# Side-chain edits in a minibinder against a Chloroflexota DNA binding domain protein

The target was a methylated-DNA-[protein]-cysteine S-methyltransferase DNA binding domain-containing protein from unclassified Chloroflexota, or possibly one domain of it: MARQRSFVEAVRAVVRDVGRGQIVSYGEVARRAGYPRAARAVGNVLANSLGLPWWRVVRANGELAAHSGEEQARRLRREGVTVRNGRCQPPGYSKSRTMRRLS

The starting design was a minibinder of 70 residues: GPSKEELLIEYLYEQGKHGLQKEPVVAKYAKKILALVEAGASKAEKLKVLQAFEDESFDNFDVDPKPRKQ

Modelled complex:
């Protein structure tokens, strides 16, 4: 446990590094955390985590959260992301991970 | 140390054990994993449930990432 990060810690570390004006999908967070098939669990981790830029995490098609999407949209717009009808541009897609886009 | 599969099983167990699941698919599989662990099920049985969880986790889904106190 202490030497190997838990699933929760791995997800939190990935999201912490998503910068202002950047967006990522739940699936991409899961992939970067080392659990490419656990995208739904990412949302559950964020819902239980304080102090992370949770609003920067969206569905792969750009859709925002159904319940908190208005707040998510406001935060994203302040960061220069265009949001219309509960949707932003789809986050970058890659079949292979590209570390250049994670900074 | 534990494998990634073991860490994800542990995560699901902890969600079920402590009622931390806020996402319905996580809740479904957390309940299944909790039942298997309490029944003394084999690692192979738990891995089958984990594989089903992973298969179901690719959908577009109604997830809410905003932190909640409850």
């Amino acid at each position: 446990m202490a030497r190997q990060r838990s699933f929760v810690e791995a997800v939190r570390a990935v999201v912490r590094d998503v910068g202002r004006g950047q967006i990522v999908s739940y699936g991409e967070v899961a992939r970067r955390a080392g659990y490419p098939r656990a995208a739904r669990a990412v949302g559950n981790v964020l819902a239980n985590s304080l102090g992370l830029p949770w609003w920067r995490v969206v569905r792969a098609n750009g859709e925002l959260a159904a319940h908190s999407g208005e707040e998510q949209a406001r935060r994203l717009r302040r960061e220069g992301v265009t949001v219309r009808n509960g949707r932003c541009q789809p986050p970058g897609y890659s079949k292979s991970r590209t570390m250049r886009r994670l900074s | 140390g534990p494998s990634k599969e073991e860490l994800l099983i542990e995560y699901l167990y902890e969600q079920g054990k402590h009622g931390l699941q806020k996402e319905p698919v996580v809740a479904k599989y957390a309940k299944k994993i909790l039942a298997l662990v309490e029944a003394g099920a084999s690692k192979a049985e738990k891995l089958k449930v984990l594989q089903a969880f992973e298969d179901e986790s690719f959908d577009n889904f109604d997830v809410d990432p905003k932190p909640r106190k409850q």

The site included a hydrophobic patch (target Phe7, Val8, Tyr35, Ala38, Ala41 and Val45) beside the polar Asn44 and the positively charged Arg37 and Arg40. The binder's first helix covered the patch, its second and third helices met the arginines, and its C-terminal loop ran past target Tyr26 toward Trp54. All structures and binding outcomes described here came from a structure prediction model, not from measurement. Each candidate was made from and compared with the incumbent, the best design up to that point.

1. Binder Phe53, in the third helix, grazed target Ala38 and Ala41 and was changed to Leu. The candidate ranked far worse, and the starting design remained the incumbent. The model could not place the edited binder reliably. Such light contacts hardly explained the loss, although the ring may have supported the binder's own helix packing.

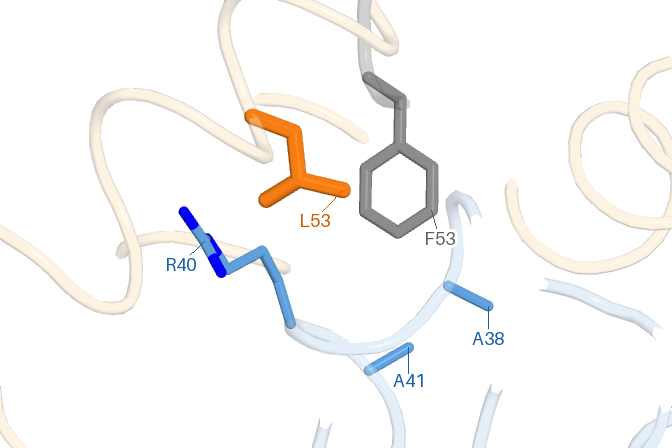
Phe53 to Leu, with the old side chain in gray, the new one in orange, and target Ala38, Arg40 and Ala41 in blue. In every panel, a dashed line is a polar contact in that particular model; some don't hold up in repeat predictions, and the text doesn't count them.

2. The edit Lys4 to Pro replaced a first-helix residue that lay against target Tyr35. The predicted effect was strongly negative, and Lys4 was kept. No dependable complex emerged. Proline lacks the long aliphatic stem that lysine can lay along an aromatic ring, and it may also have altered the start of the helix.

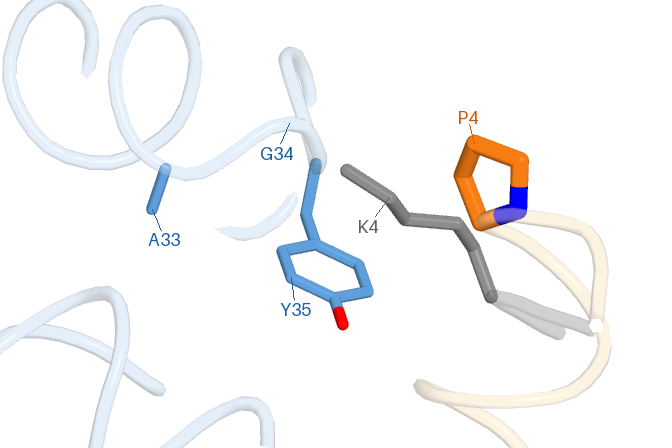
Lys4 to Pro beside target Ala33, Gly34 and Tyr35.

3. In the binder's C-terminal loop, Phe58 only brushed target Arg37 and was changed to Asp. This candidate was predicted to bind far better and became the incumbent. Asp58 formed a salt bridge with target Arg40, while binder Asp59 came to rest against target Ala60. A carboxylate probably suited this arginine-rich surface better than a hydrophobic ring with little to cover.

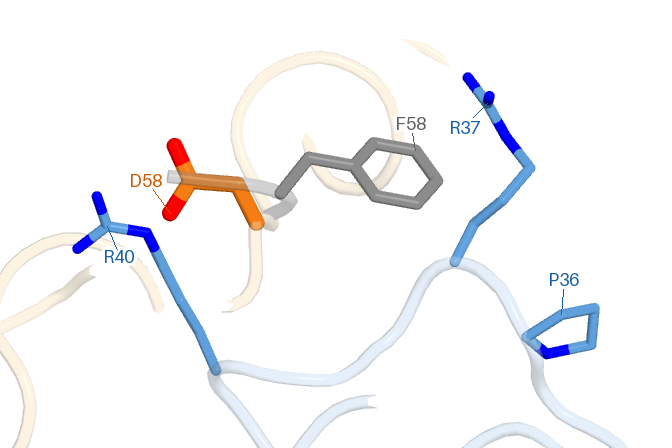
Phe58 to Asp with target Pro36, Arg37 and Arg40.

4. Leu7 to Lys and Tyr11 to Arg were combined in the first helix. Leu7 had touched target Gln4, while Tyr11 had covered target Phe7, Val8, Ala41 and Val45 and hydrogen-bonded to Asn44. By the model, the candidate was far less likely to bind, and it was dropped. Neither new side chain held a contact, and the binder shifted, losing its packing on target Phe7 and Tyr35 and bringing its Lys4 near the like-charged target Arg37. Placing a charge on the hydrophobic patch was a plausible cause, but the edits were not separated.

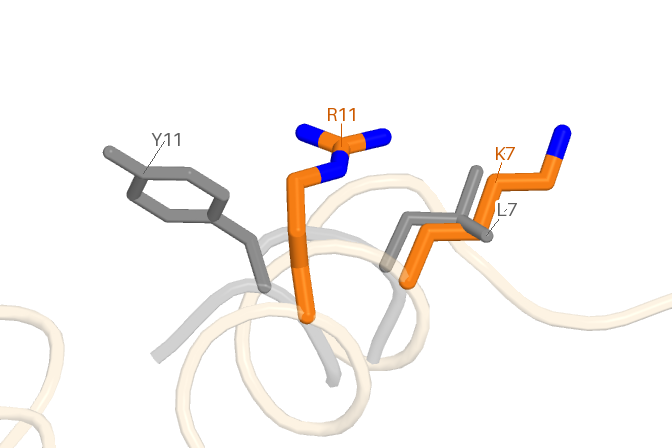
Leu7 to Lys and Tyr11 to Arg, with the old binder laid onto the new pose and no target residue near enough to draw.

5. This candidate paired two loop edits, Gln21 to Ala and Pro67 to Ser. Gln21 had skimmed target Asn44, and Pro67 had rested on target Ser49, Leu50 and Trp54. It ranked better, and both edits were carried forward. Ala21 remained marginal and Ser67 found no steady partner. The binder shifted, gaining contacts from Lys22 to target Ala47 and from Phe53 to target Ala41, while its C-terminal loop lost some packing. The local contacts did not explain the gain, and neither edit could be credited alone.

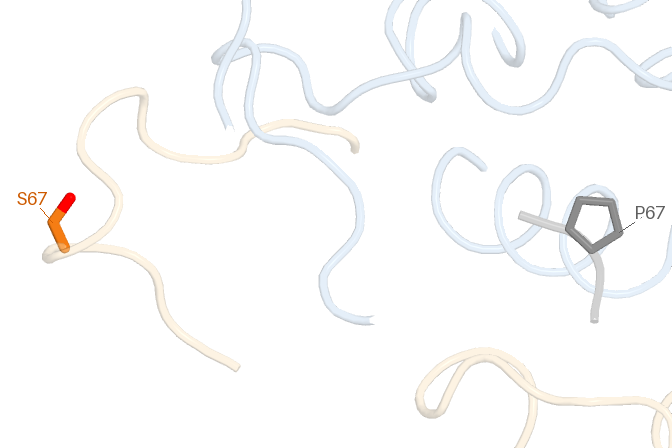
Pro67 to Ser, with the old binder laid onto the new pose and no target residue within drawing range.

6. Glu23 to Lys reversed a charge in the loop before the second helix. Glu23 had packed against target Arg40 and Asn44, forming a salt bridge with the former and a backbone hydrogen bond with the latter. The candidate was predicted to bind far worse and was set aside. The model settled on no binding mode, probably because attraction to Arg40 had become repulsion.

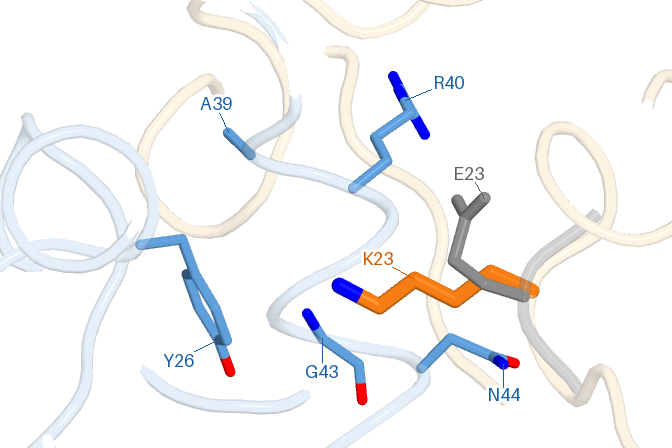
Glu23 to Lys, laid onto the earlier pose, near target Tyr26, Arg40 and Asn44.

7. Tyr11 to Ile in the first helix accompanied Phe61 to Arg in the C-terminal loop. Tyr11 had contacted target Phe7, Val8, Val45 and Asn44, and Phe61 had leaned on target Arg40. The pair ranked far worse and was not kept. No reliable complex was obtained. Isoleucine lacks tyrosine's reach and hydroxyl, and the new arginine may have repelled Arg40, so either edit could have been responsible.

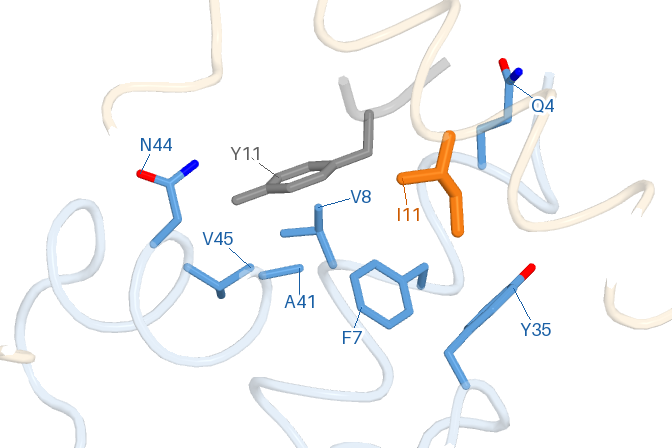
Tyr11 to Ile among target Phe7, Val8, Asn44 and Val45.

8. Asp59 to His and Asp62 to Tyr both fell in the C-terminal loop, where Asp59 had formed a salt bridge with target Arg31 and Asp62 had just reached target Asn61. The predicted effect was strongly negative, leaving the incumbent in place. His59 made no lasting contact, although Tyr62 met target Ala39. The added packing apparently could not offset the loss of negative charge beside a basic surface, though each edit's share was unknown.

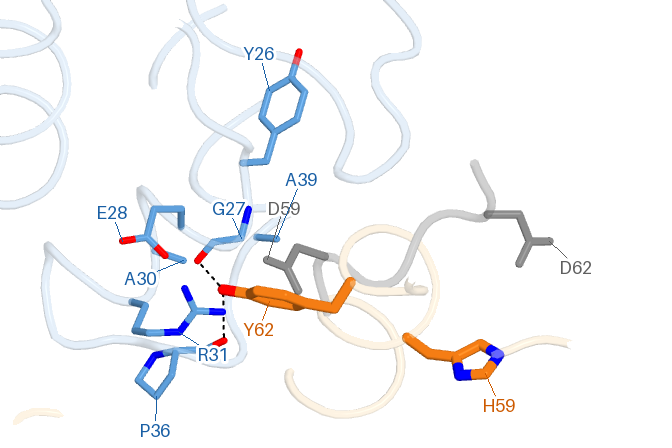
Asp59 to His and Asp62 to Tyr near target Tyr26, Arg31 and Ala39, with the old binder laid onto the new pose.

9. Tyr11 to His altered the first-helix residue that covered target Phe7, Val8 and Val45 and hydrogen-bonded to Asn44. The candidate ranked worse, so tyrosine stayed. Of those partners, His11 retained only Phe7. The smaller, more polar ring seemed unable to span the patch and reach Asn44.

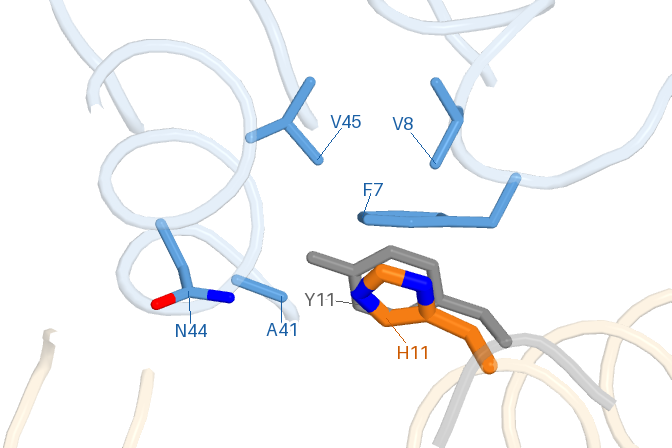
Tyr11 to His facing target Phe7, Val8, Asn44 and Val45.

10. Binder Lys4, resting on target Tyr35 from the first helix, was changed to Phe. The model rated this candidate far less likely to bind, and it was discarded. Its placement was too uncertain for contacts to be read. A neighbouring aromatic ring on the target was evidently not enough to make phenylalanine a substitute for the flexible, charged lysine.

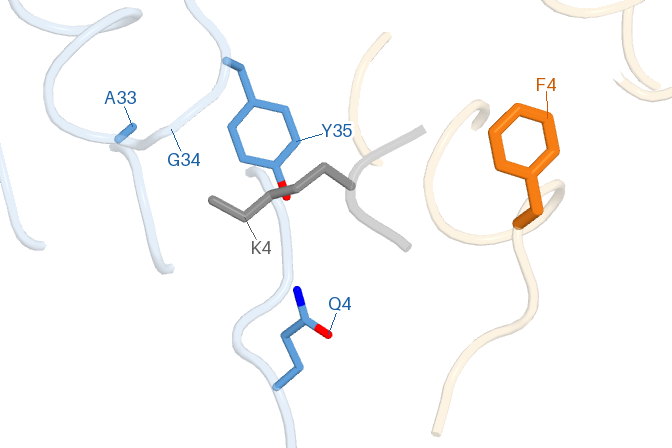
Lys4 to Phe, laid onto the earlier pose, beside target Gln4, Gly34 and Tyr35.

11. Glu10 to Gln neutralised a first-helix residue with no persistent target contact. The predicted effect was about neutral, and the incumbent was retained. Gln10 likewise stayed clear of the target, suggesting that this charge mattered little.

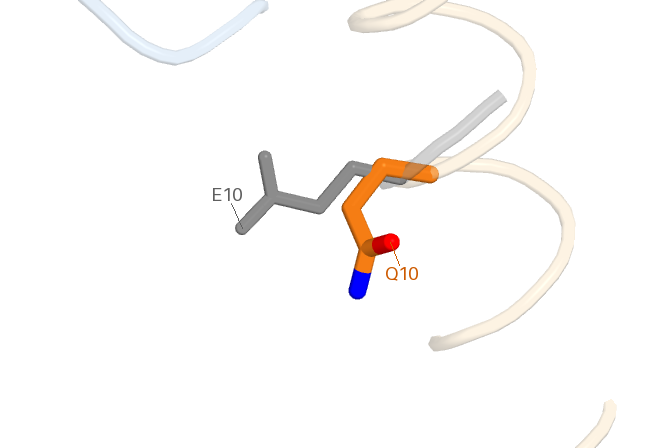
Glu10 to Gln, with no target residue close enough to show.

12. Pro65 to Ala edited a C-terminal loop residue that, in the incumbent, no longer held its original target contacts. The candidate ranked about the same and was not adopted. Ala65 also lacked a partner, while binder Pro2 replaced Leu7 against target Gln4. Proline's rigidity appeared dispensable here in this arrangement.

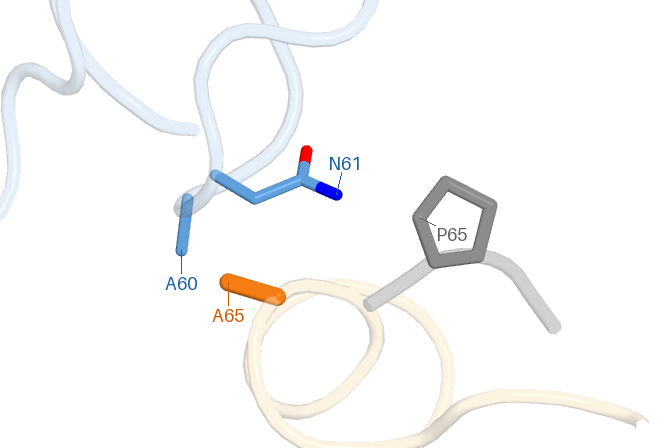
Pro65 to Ala near target Ala60 and Asn61, with the old binder laid onto the new pose.

13. Lys4 to Phe was combined with Tyr11 to Phe in the first helix. Lys4 had touched target Tyr35, and Tyr11 had joined the hydrophobic patch to target Asn44. The candidate was predicted to bind worse, and neither edit was kept. Phe4 lay against Tyr35 and Phe11 covered target Phe7, Val8, Ala41 and Val45, but the tyrosine's hydrogen bond to Asn44 was gone. That loss may have contributed, although the contacts did not explain why the pair suffered less than Lys4 to Phe alone.

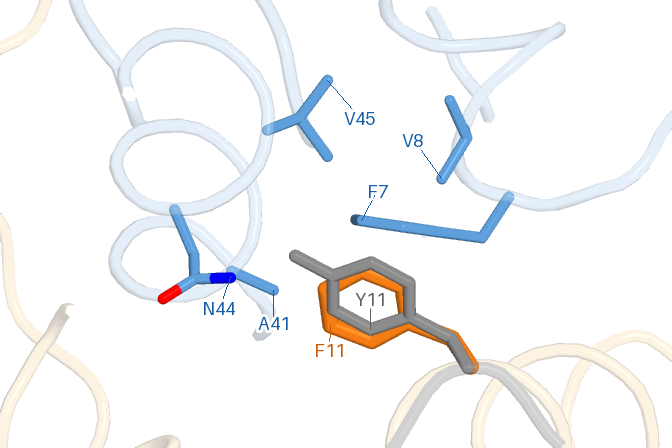
Tyr11 to Phe against target Phe7, Val8, Ala41, Asn44 and Val45.

14. Lys4 to Tyr in the first helix and Val25 to Ile in the second replaced residues that touched target Tyr35 and Arg40, respectively. The candidate ranked far worse, and the incumbent stood. The model found no convincing arrangement. This resembled the other substitutions of Lys4, but the extra bulk of Ile25 could also have contributed.

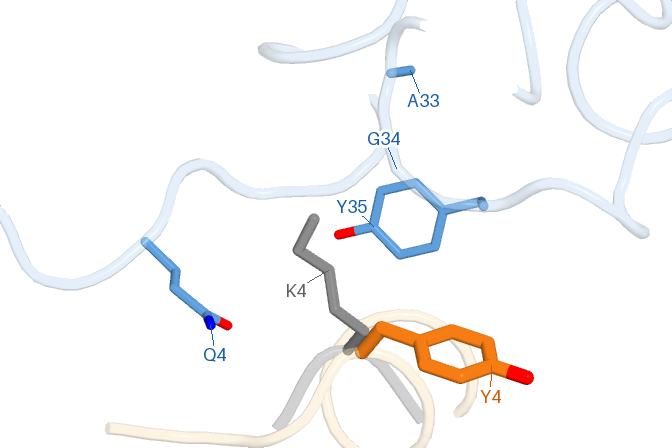
Lys4 to Tyr near target Gln4, Gly34 and Tyr35.

15. Asp58 to Pro changed a C-terminal loop residue that by then only grazed target Arg37 and Ala39. The predicted effect was strongly negative, and Asp58 was retained. Pro58 had no stable target contact. Those faint lost contacts were an insufficient explanation; the aspartate may have supplied longer-range attraction, or proline may have distorted the loop.

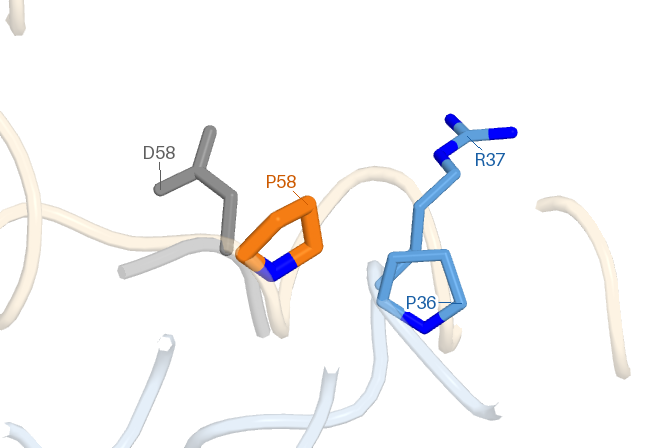
Asp58 to Pro beside target Pro36 and Arg37.

16. Tyr11 to Ser in the first helix came with Asp62 to Leu in the C-terminal loop. Tyr11 had engaged target Phe7, Val8, Val45 and Asn44, whereas Asp62 had only brushed target Asn61. By the model, binding was far less likely, and both edits were dropped. No trustworthy complex resulted. Serine was probably too small to cover the patch, though the loop's lost charge may also have mattered.

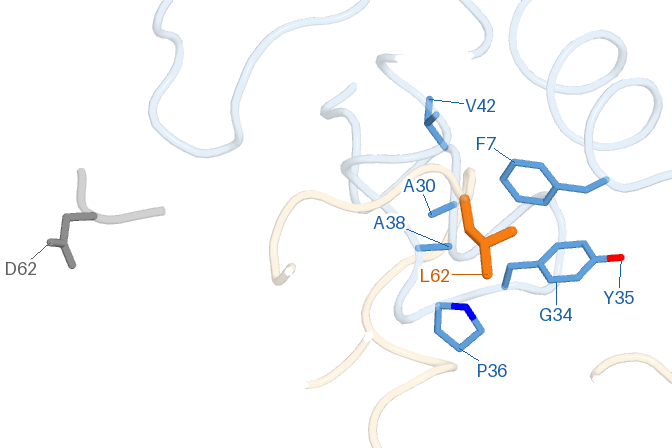
Asp62 to Leu, laid onto the earlier pose, with target Phe7, Tyr35, Pro36 and Ala38.

17. At the binder's N-terminus, Pro2 lightly touched target Gln4 and was changed to Ala. The ranking was essentially unchanged, so Pro2 remained. Ala2 hydrogen-bonded to Gln4 through its backbone, an interaction that presumably depended little on the side chain.

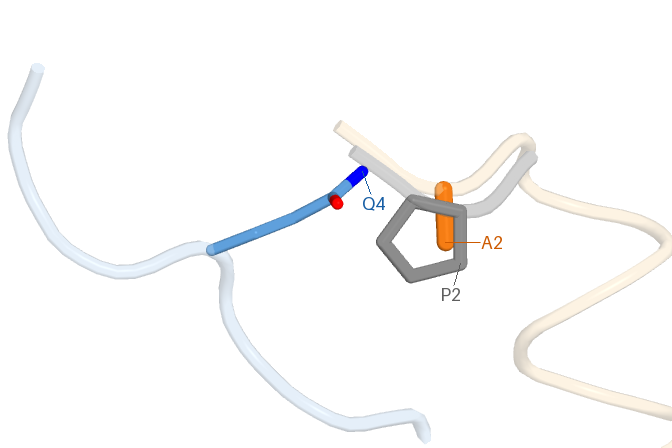
Pro2 to Ala next to target Gln4.

18. Ser57 to Tyr enlarged a loop residue just beyond the third helix. Ser57 had hydrogen-bonded to the backbone of target Ala39 and Arg40 and sat against Arg40. The candidate was predicted to bind far worse and was rejected. It could not be positioned with confidence, probably because so close an approach to the target backbone left no room for a ring.

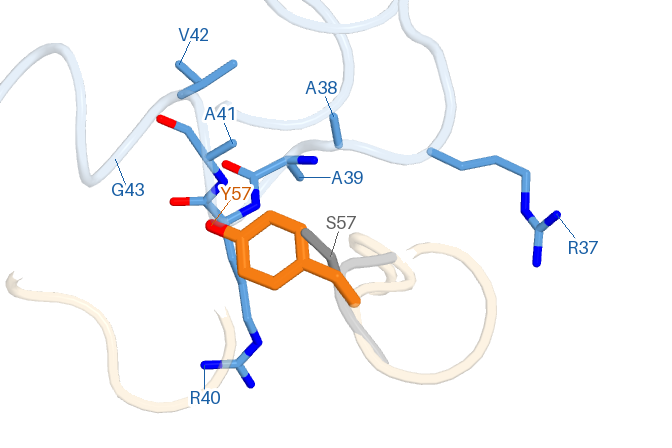
Ser57 to Tyr, laid onto the earlier pose, against target Ala38, Ala39 and Arg40.

19. Binder Phe61, which leaned on target Arg40 from the C-terminal loop, was changed to Pro. The predicted effect was positive, and the candidate became the incumbent. Pro61 nestled against target Tyr26, Arg40 and Gly43, and its backbone hydrogen-bonded to target Arg59. The binder shifted, bringing its Phe53 and Ser57 onto target Ala38. Proline's compact ring and restricted backbone may have favored a loop shape that fitted this surface.

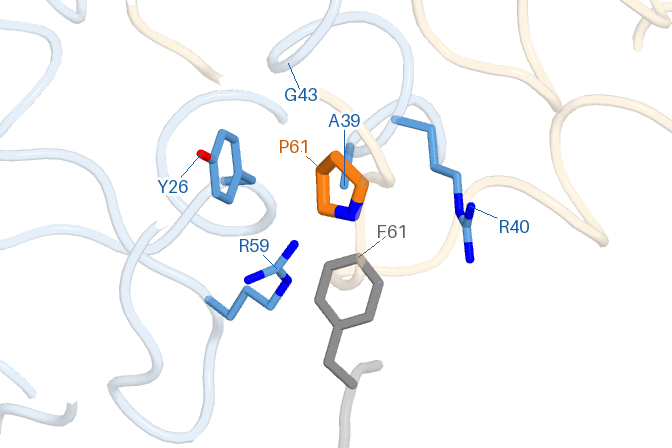
Phe61 to Pro with target Tyr26, Arg40, Gly43 and Arg59, the old binder being laid onto the new pose.

The best design overall was candidate 19, which carried Gln21 to Ala, Phe58 to Asp, Phe61 to Pro and Pro67 to Ser. It ranked far better than the start, and its interface was predicted with confidence. Its sequence was: GPSKEELLIEYLYEQGKHGLAKEPVVAKYAKKILALVEAGASKAEKLKVLQAFEDESDDNPDVDPKSRKQ

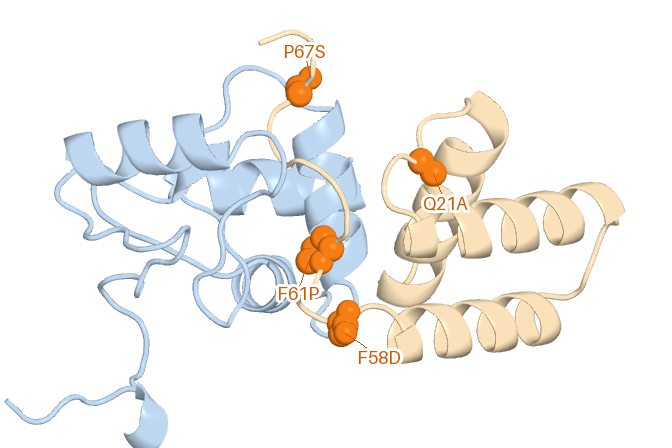
The whole final complex, with the target in pale blue, the binder in pale orange and the side chains that differ from the start as orange spheres.

The predictions favored a binder that covered the target's hydrophobic patch and met its arginines with acidic side chains. On the first helix, Leu8 and Tyr11 supplied the cover, with tyrosine offering both a broad ring and a hydrogen bond to target Asn44. Every candidate that replaced Tyr11, or Lys4 beside target Tyr35, ranked worse. In the final complex, binder Glu23 and Asp58 paired with target Arg40, binder Val25 and Val26 packed against it, and binder Glu54 and Asp55 paired with target Arg37.

In the binder's C-terminal loop, the model favored a small hydrogen-bonding residue at position 57, aspartate at 58 and proline at 61, while the edits at binder positions 2, 10 and 65 made little difference. The predictions argued against positive charge facing target Arg40, removal of the loop's acidic residues, bulk at binder position 57, and exchanging the ring of binder Phe53 for leucine.